An arginine stands at the end of a methionine-rich helix in the target, a DUF4365 domain-containing protein from Methylobacteriaceae. The binder is a 67-residue miniprotein with two helices. All structures and binding effects here come from computation, not experiment.

Target sequence: MAARSALIGKAGEMMVAAELMRRGVEVAQPHSDVGVDLLAYRLEPASTVPSRIVPVQVKSASNVAFNFHKSWLRKSTNLVLVWRLEATPKFYVFDSLARIEEALGATFSASKFWAENGVYAVTNPGAAVLERMTPYRNRWDRIIGQL

Starting binder, the first parent sequence: MKPRRKELKHWVDEVVKSKVKTYRARHGGSLNPKAIKKFVHKVKKKFRRLFALLMRVLRLIRKLKKH

## Positions 4 and 58

What does R4M+L58Y do? It is predicted to be very damaging. In the parent, binder Arg4 hydrogen-bonds to the backbone of target Glu86 and Ala87, which a methionine side chain cannot do, and Leu58 rests on target Met15. The variant has no reliable placement, so neither replacement can be singled out.

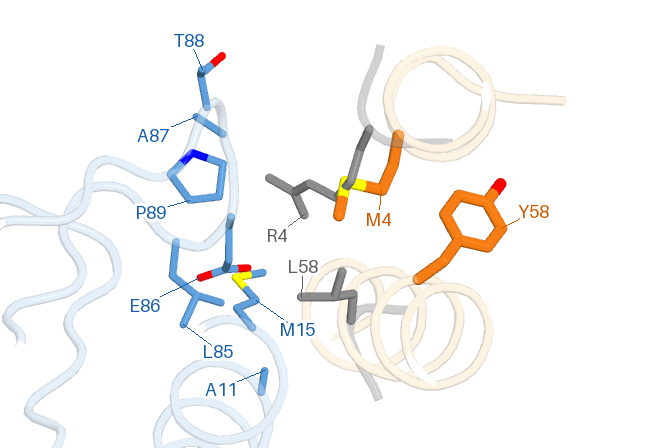
R4M+L58Y near target Met15, Glu86 and Ala87, with old side chains gray, new ones orange and target residues blue. Each close-up shows one of several predicted models, with close polar atoms joined by dashes; the description keeps to bonds found in a majority of the models.

## Positions 13 and 45

How does D13R+K45R fare? Predicted affinity is far lower. Neither original residue touches the target consistently, and the variant cannot be positioned with confidence. The contacts leave this loss unexplained.

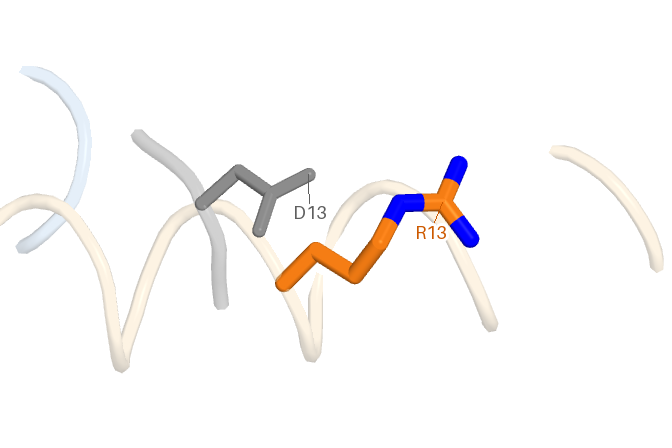
D13R laid onto the parent's pose, with no target residue close enough to draw.

## Positions 25 and 62

What comes of A25F+R62Y? It is expected to hurt badly. Binder Ala25 sits against target Pro45, while Arg62 only grazes target Glu86. An aromatic ring may be too bulky at either spot, but the modelled complex is too uncertain to tell.

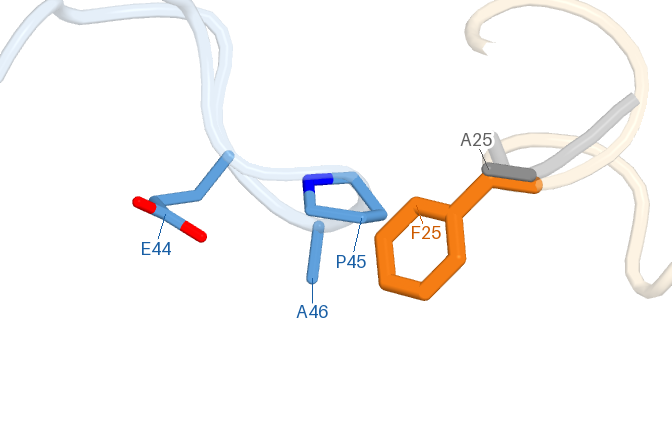
A25F laid onto the parent's pose, beside target Glu44, Pro45 and Ala46.

## Positions 7 and 61

What is the effect of E7D+I61R? The variant is predicted to bind much more weakly. Binder Glu7 has no steady partner, whereas Ile61 nestles among target Arg4, Leu7, Ile8 and Glu86. No dependable pose emerges, though a charge in that partly greasy patch is a plausible cause.

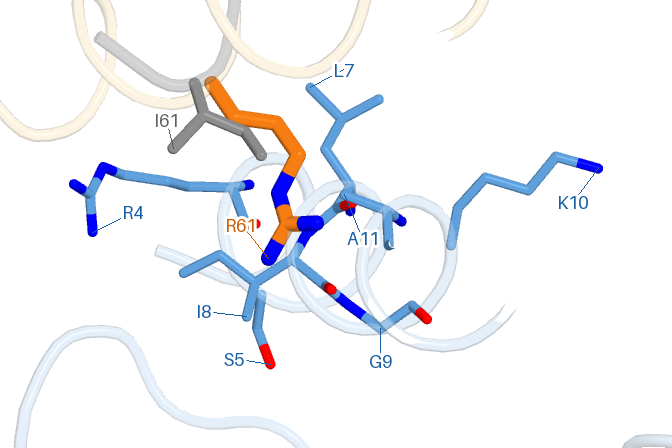
I61R laid onto the parent's pose, near target Arg4, Leu7 and Ile8.

## Positions 50 and 53

What happens with L50F+L53K? It is predicted to be advantageous and becomes the parent sequence. On the binder's second helix, Leu50 only brushes target Met14, but Phe50 lies against both Met14 and Met21. Lys53 keeps the old leucine's contact with Met14 while bringing a like charge near target Lys10. Aromatic rings pair well with methionine, so Phe50 is the likelier contributor, although it is not tested alone.

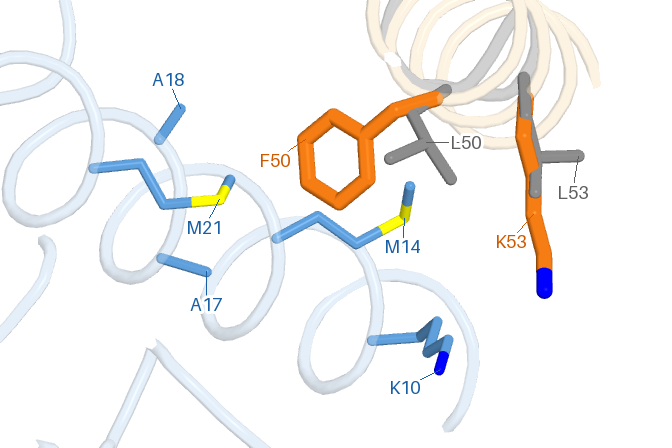
L50F+L53K with target Lys10, Met14, Ala18 and Met21.

## Positions 47 and 50

Where does F47Y+F50G lead? Predicted affinity is lower. Binder Tyr47 meets target Met21 as the phenylalanine did, but Gly50 gives up Met21 and scarcely reaches Met14. The salt bridge from binder Glu14 to target Arg22 also disappears. Glycine probably leaves the methionines uncovered and may loosen the helix.

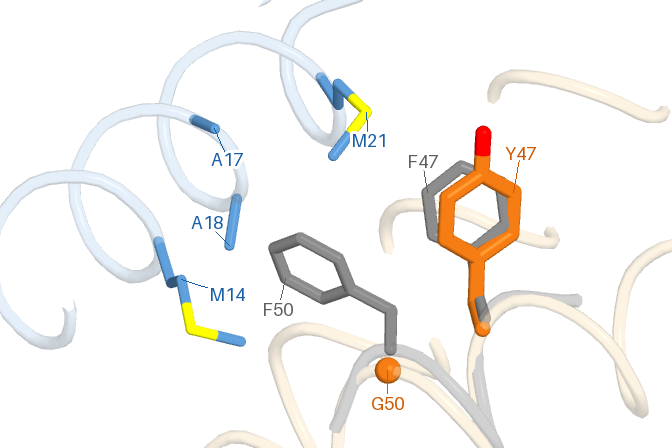
F47Y+F50G beside target Met14, Ala18 and Met21.

## Positions 50 and 54

What about F50I+L54Y? This pair is predicted to be highly damaging. Binder Ile50 hardly touches target Met14 and misses Met21. Tyr54 retains the leucine's partners, target Ala11, Met14 and Met15, but binder Leu58 loses its contact with Met15. The missing ring at 50 and the added bulk at 54 could both contribute.

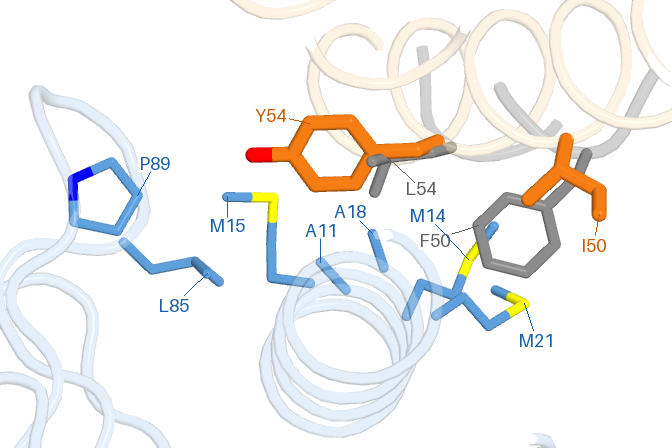
F50I+L54Y with target Ala11, Met14, Met15 and Met21.

## Positions 2 and 58

What follows from K2E+L58I? It is predicted to be tolerated, with essentially no change, and the parent stays. Binder Lys2 merely skims the target loop from Ala87 to Pro89, so Glu2 forfeits little by losing touch. Ile58 rests on target Met15 just as leucine does, suggesting that either aliphatic side chain serves.

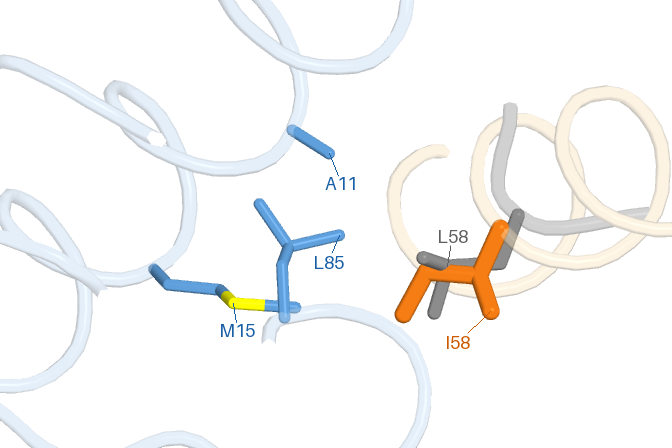
L58I near target Ala11, Met15 and Leu85.

## Positions 26 and 61

How does R26V+I61E turn out? Predicted affinity falls steeply. Binder Arg26 hydrogen-bonds to the backbone of target Glu44, Pro45 and Ser47, whereas Val26 only glances off Pro45. Glu61 keeps the isoleucine's neighbours and forms a salt bridge with target Arg4, but sits near the like charge of Glu86 and against nonpolar Leu7 and Ile8. The new bridge seemingly cannot offset the lost bonds and awkwardly placed charge.

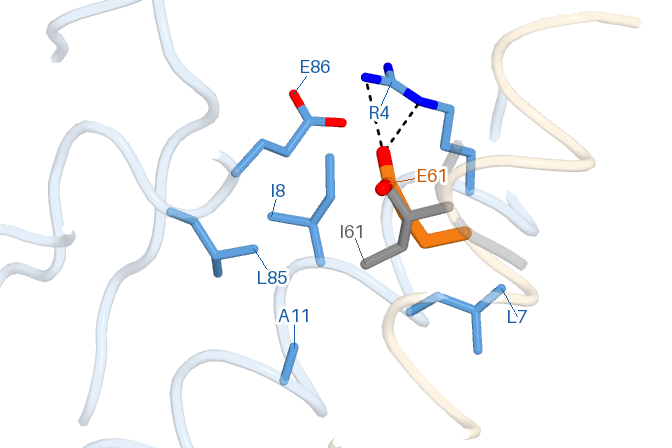
I61E among target Arg4, Leu7, Ile8 and Glu86.

## Positions 14 and 19

What results from E14R+K19E? The variant is predicted to bind far more weakly. On the first helix, binder Glu14 pairs with target Arg22, and Lys19 with target Glu26. Both salt bridges vanish: Arg14 now faces a like charge, and binder Glu19 just grazes target Met21. This edge of the site appears to need complementary charges.

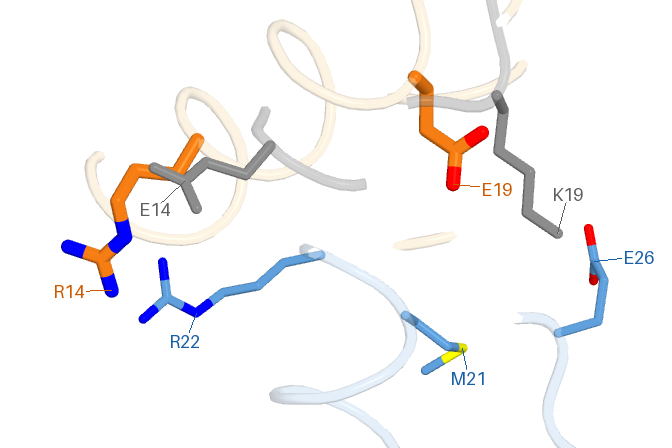
E14R+K19E with target Met21, Arg22 and Glu26.

## Positions 19 and 22

What does K19R+T22Q bring? It is expected to help, and it becomes the new parent sequence. Binder Arg19 preserves the lysine's salt bridge to target Glu26, leans on Gly24 and adds hydrogen bonds to the backbone of Met21 and Val25. Binder Thr22 has no steady contact, but the longer Gln22 bonds to the backbone of Gly24.

Binder Ser18 loses its own bond to Gly24, and Arg26 its bond to target Ser47, while the backbone of binder Met1 gains one to target Glu19. Both new side chains donate hydrogen bonds readily, so they may share the credit.

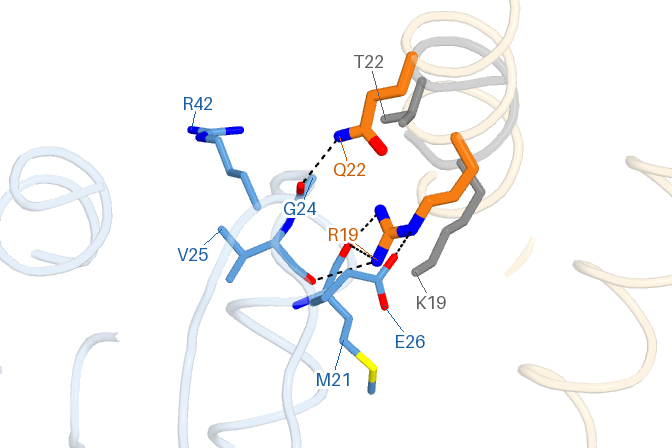
K19R+T22Q beside target Met21, Gly24, Val25 and Glu26.

## Positions 7 and 58

How does E7Q+L58Y compare? Predicted affinity is lower. Binder position 7 stays clear of the target. Tyr58 keeps the leucine's contact with target Met15, reaches Ala11 and Leu85, and hydrogen-bonds to the Leu85 backbone. However, binder Met1 loses its bond to target Glu19, and Trp11 its bond to Ala18, so local gains may be paid for elsewhere.

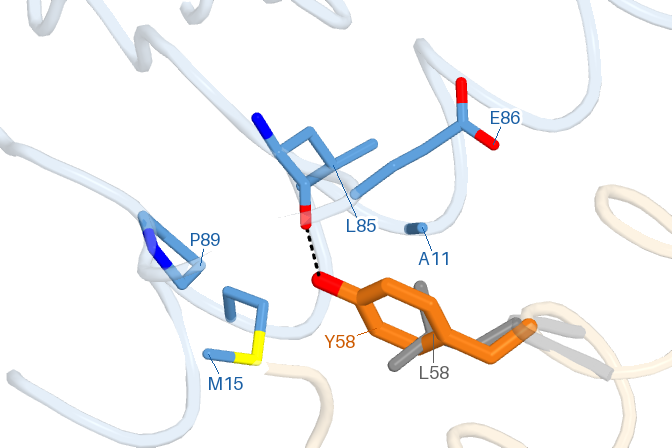
L58Y with target Ala11, Met15 and Leu85.

## Positions 47 and 58

What is the outcome of F47L+L58Y? Predicted affinity is about level, and the parent is kept. Binder Leu47 largely lets go of target Met21, which Phe47 covers, although binder Val15 now touches it. Tyr58 again reaches target Ala11 and Leu85. These shifts may cancel, or each may matter little.

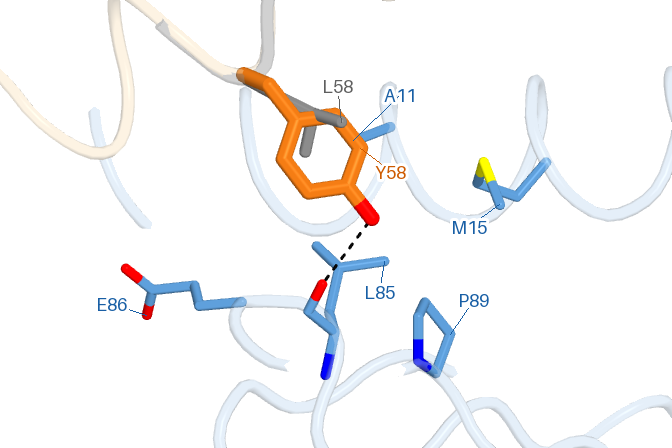
L58Y near target Met15, Leu85 and Glu86.

## Positions 3 and 58

How does P3A+L58Y perform? It is expected to hurt. In the parent, binder Pro3 and Leu58 both lie against target Met15. Ala3 makes no steady contact, and Tyr58, though bonded to the backbone of target Leu85, no longer rests on Met15. Uncovering that methionine may explain the decline.

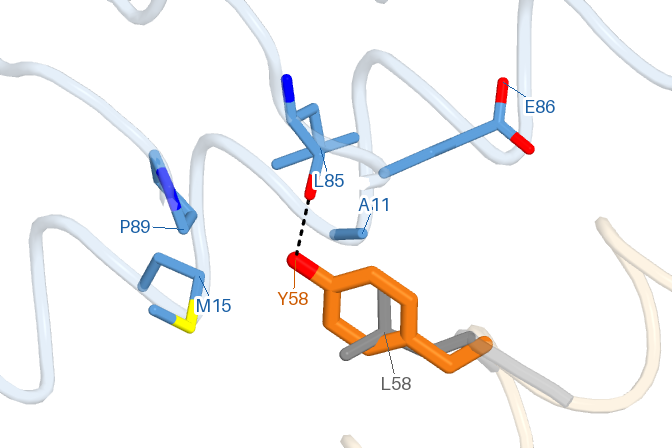
L58Y beside target Ala11, Met15 and Leu85.

## Positions 14 and 57

What happens under E14D+V57I? Weaker binding is predicted. Binder Asp14 maintains the salt bridge with target Arg22, and Ile57 touches target Leu7 and Ala11 as valine does. Elsewhere, binder Met1, Pro3 and Trp11 lose contacts. A shorter acid or a larger aliphatic residue might nudge the helices, but the local contacts show no cause.

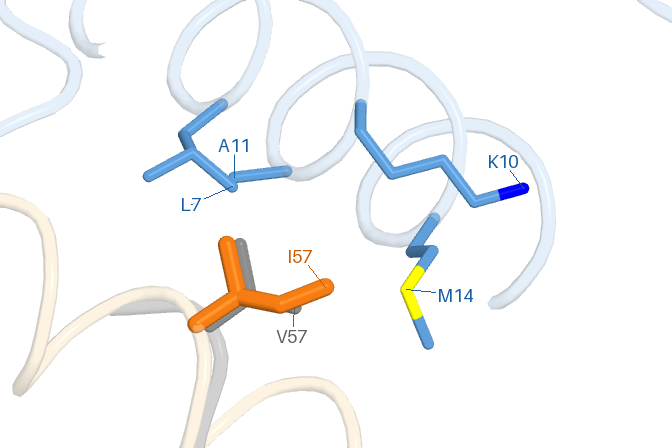
V57I with target Leu7, Lys10, Ala11 and Met14.

## Positions 7 and 57

What does E7Q+V57I yield? It is predicted to be damaging. Binder Gln7, like the glutamate, has no steady partner, and Ile57 finds nothing beyond target Leu7 and Ala11. The same losses at binder Met1, Pro3 and Trp11 recur. This casts suspicion on Ile57, though E7Q also appears in another variant with lower predicted affinity.

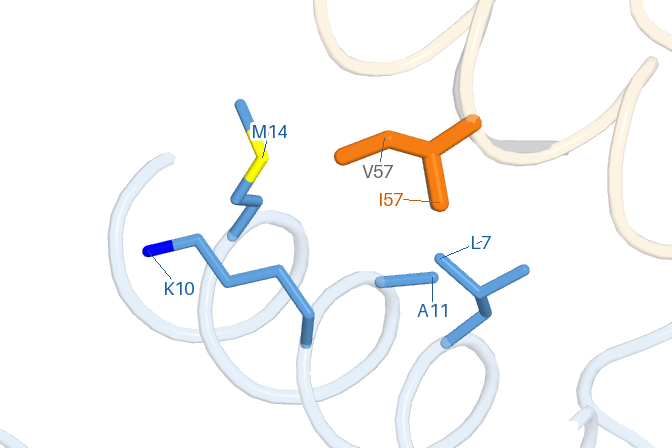
V57I near target Leu7 and Ala11.

## The design and its target

The best design carries L50F+L53K and K19R+T22Q. It has a confidently modelled interface and is predicted to bind far more tightly than the starting binder.

Final sequence: MKPRRKELKHWVDEVVKSRVKQYRARHGGSLNPKAIKKFVHKVKKKFRRFFAKLMRVLRLIRKLKKH

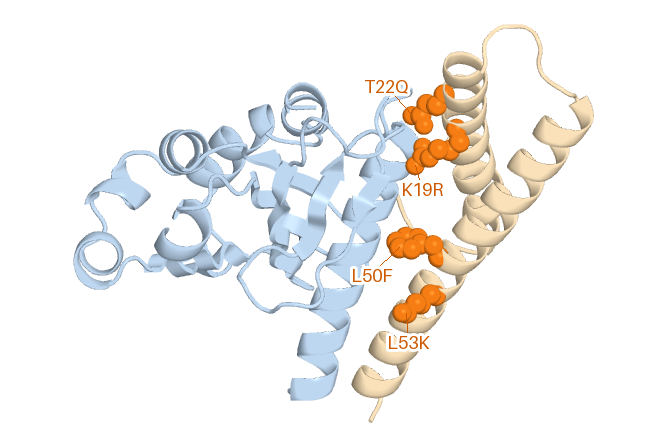
The final complex, with the target pale blue, the binder pale orange and the side chains that differ from the start as orange spheres.

The predictions favor nonpolar cover along the target helix. From the binder's second helix, Phe50 spans target Met14, Ala18 and Met21, with Phe47 beside it on Met21. Leu54, Val57, leucine or isoleucine at 58, and Ile61 cover the stretch from target Leu7 to Met15. Binder Pro3 adds to the cover on Met15, and Trp11 lies across Ala18, Met21 and Arg22.

At the polar edge, they favor an acid at binder position 14 facing target Arg22, arginine at 19 facing Glu26, glutamine at 22 bonding to the Gly24 backbone, and a retained Arg26 beside target Pro45.

Judging from paired replacements, they disfavor reversed charges at binder positions 14 and 19, a charge at 61, smaller side chains at 50, and extra bulk at 54 or 57. Tyrosine at 58 adds contacts, but no variant carrying it has higher predicted affinity.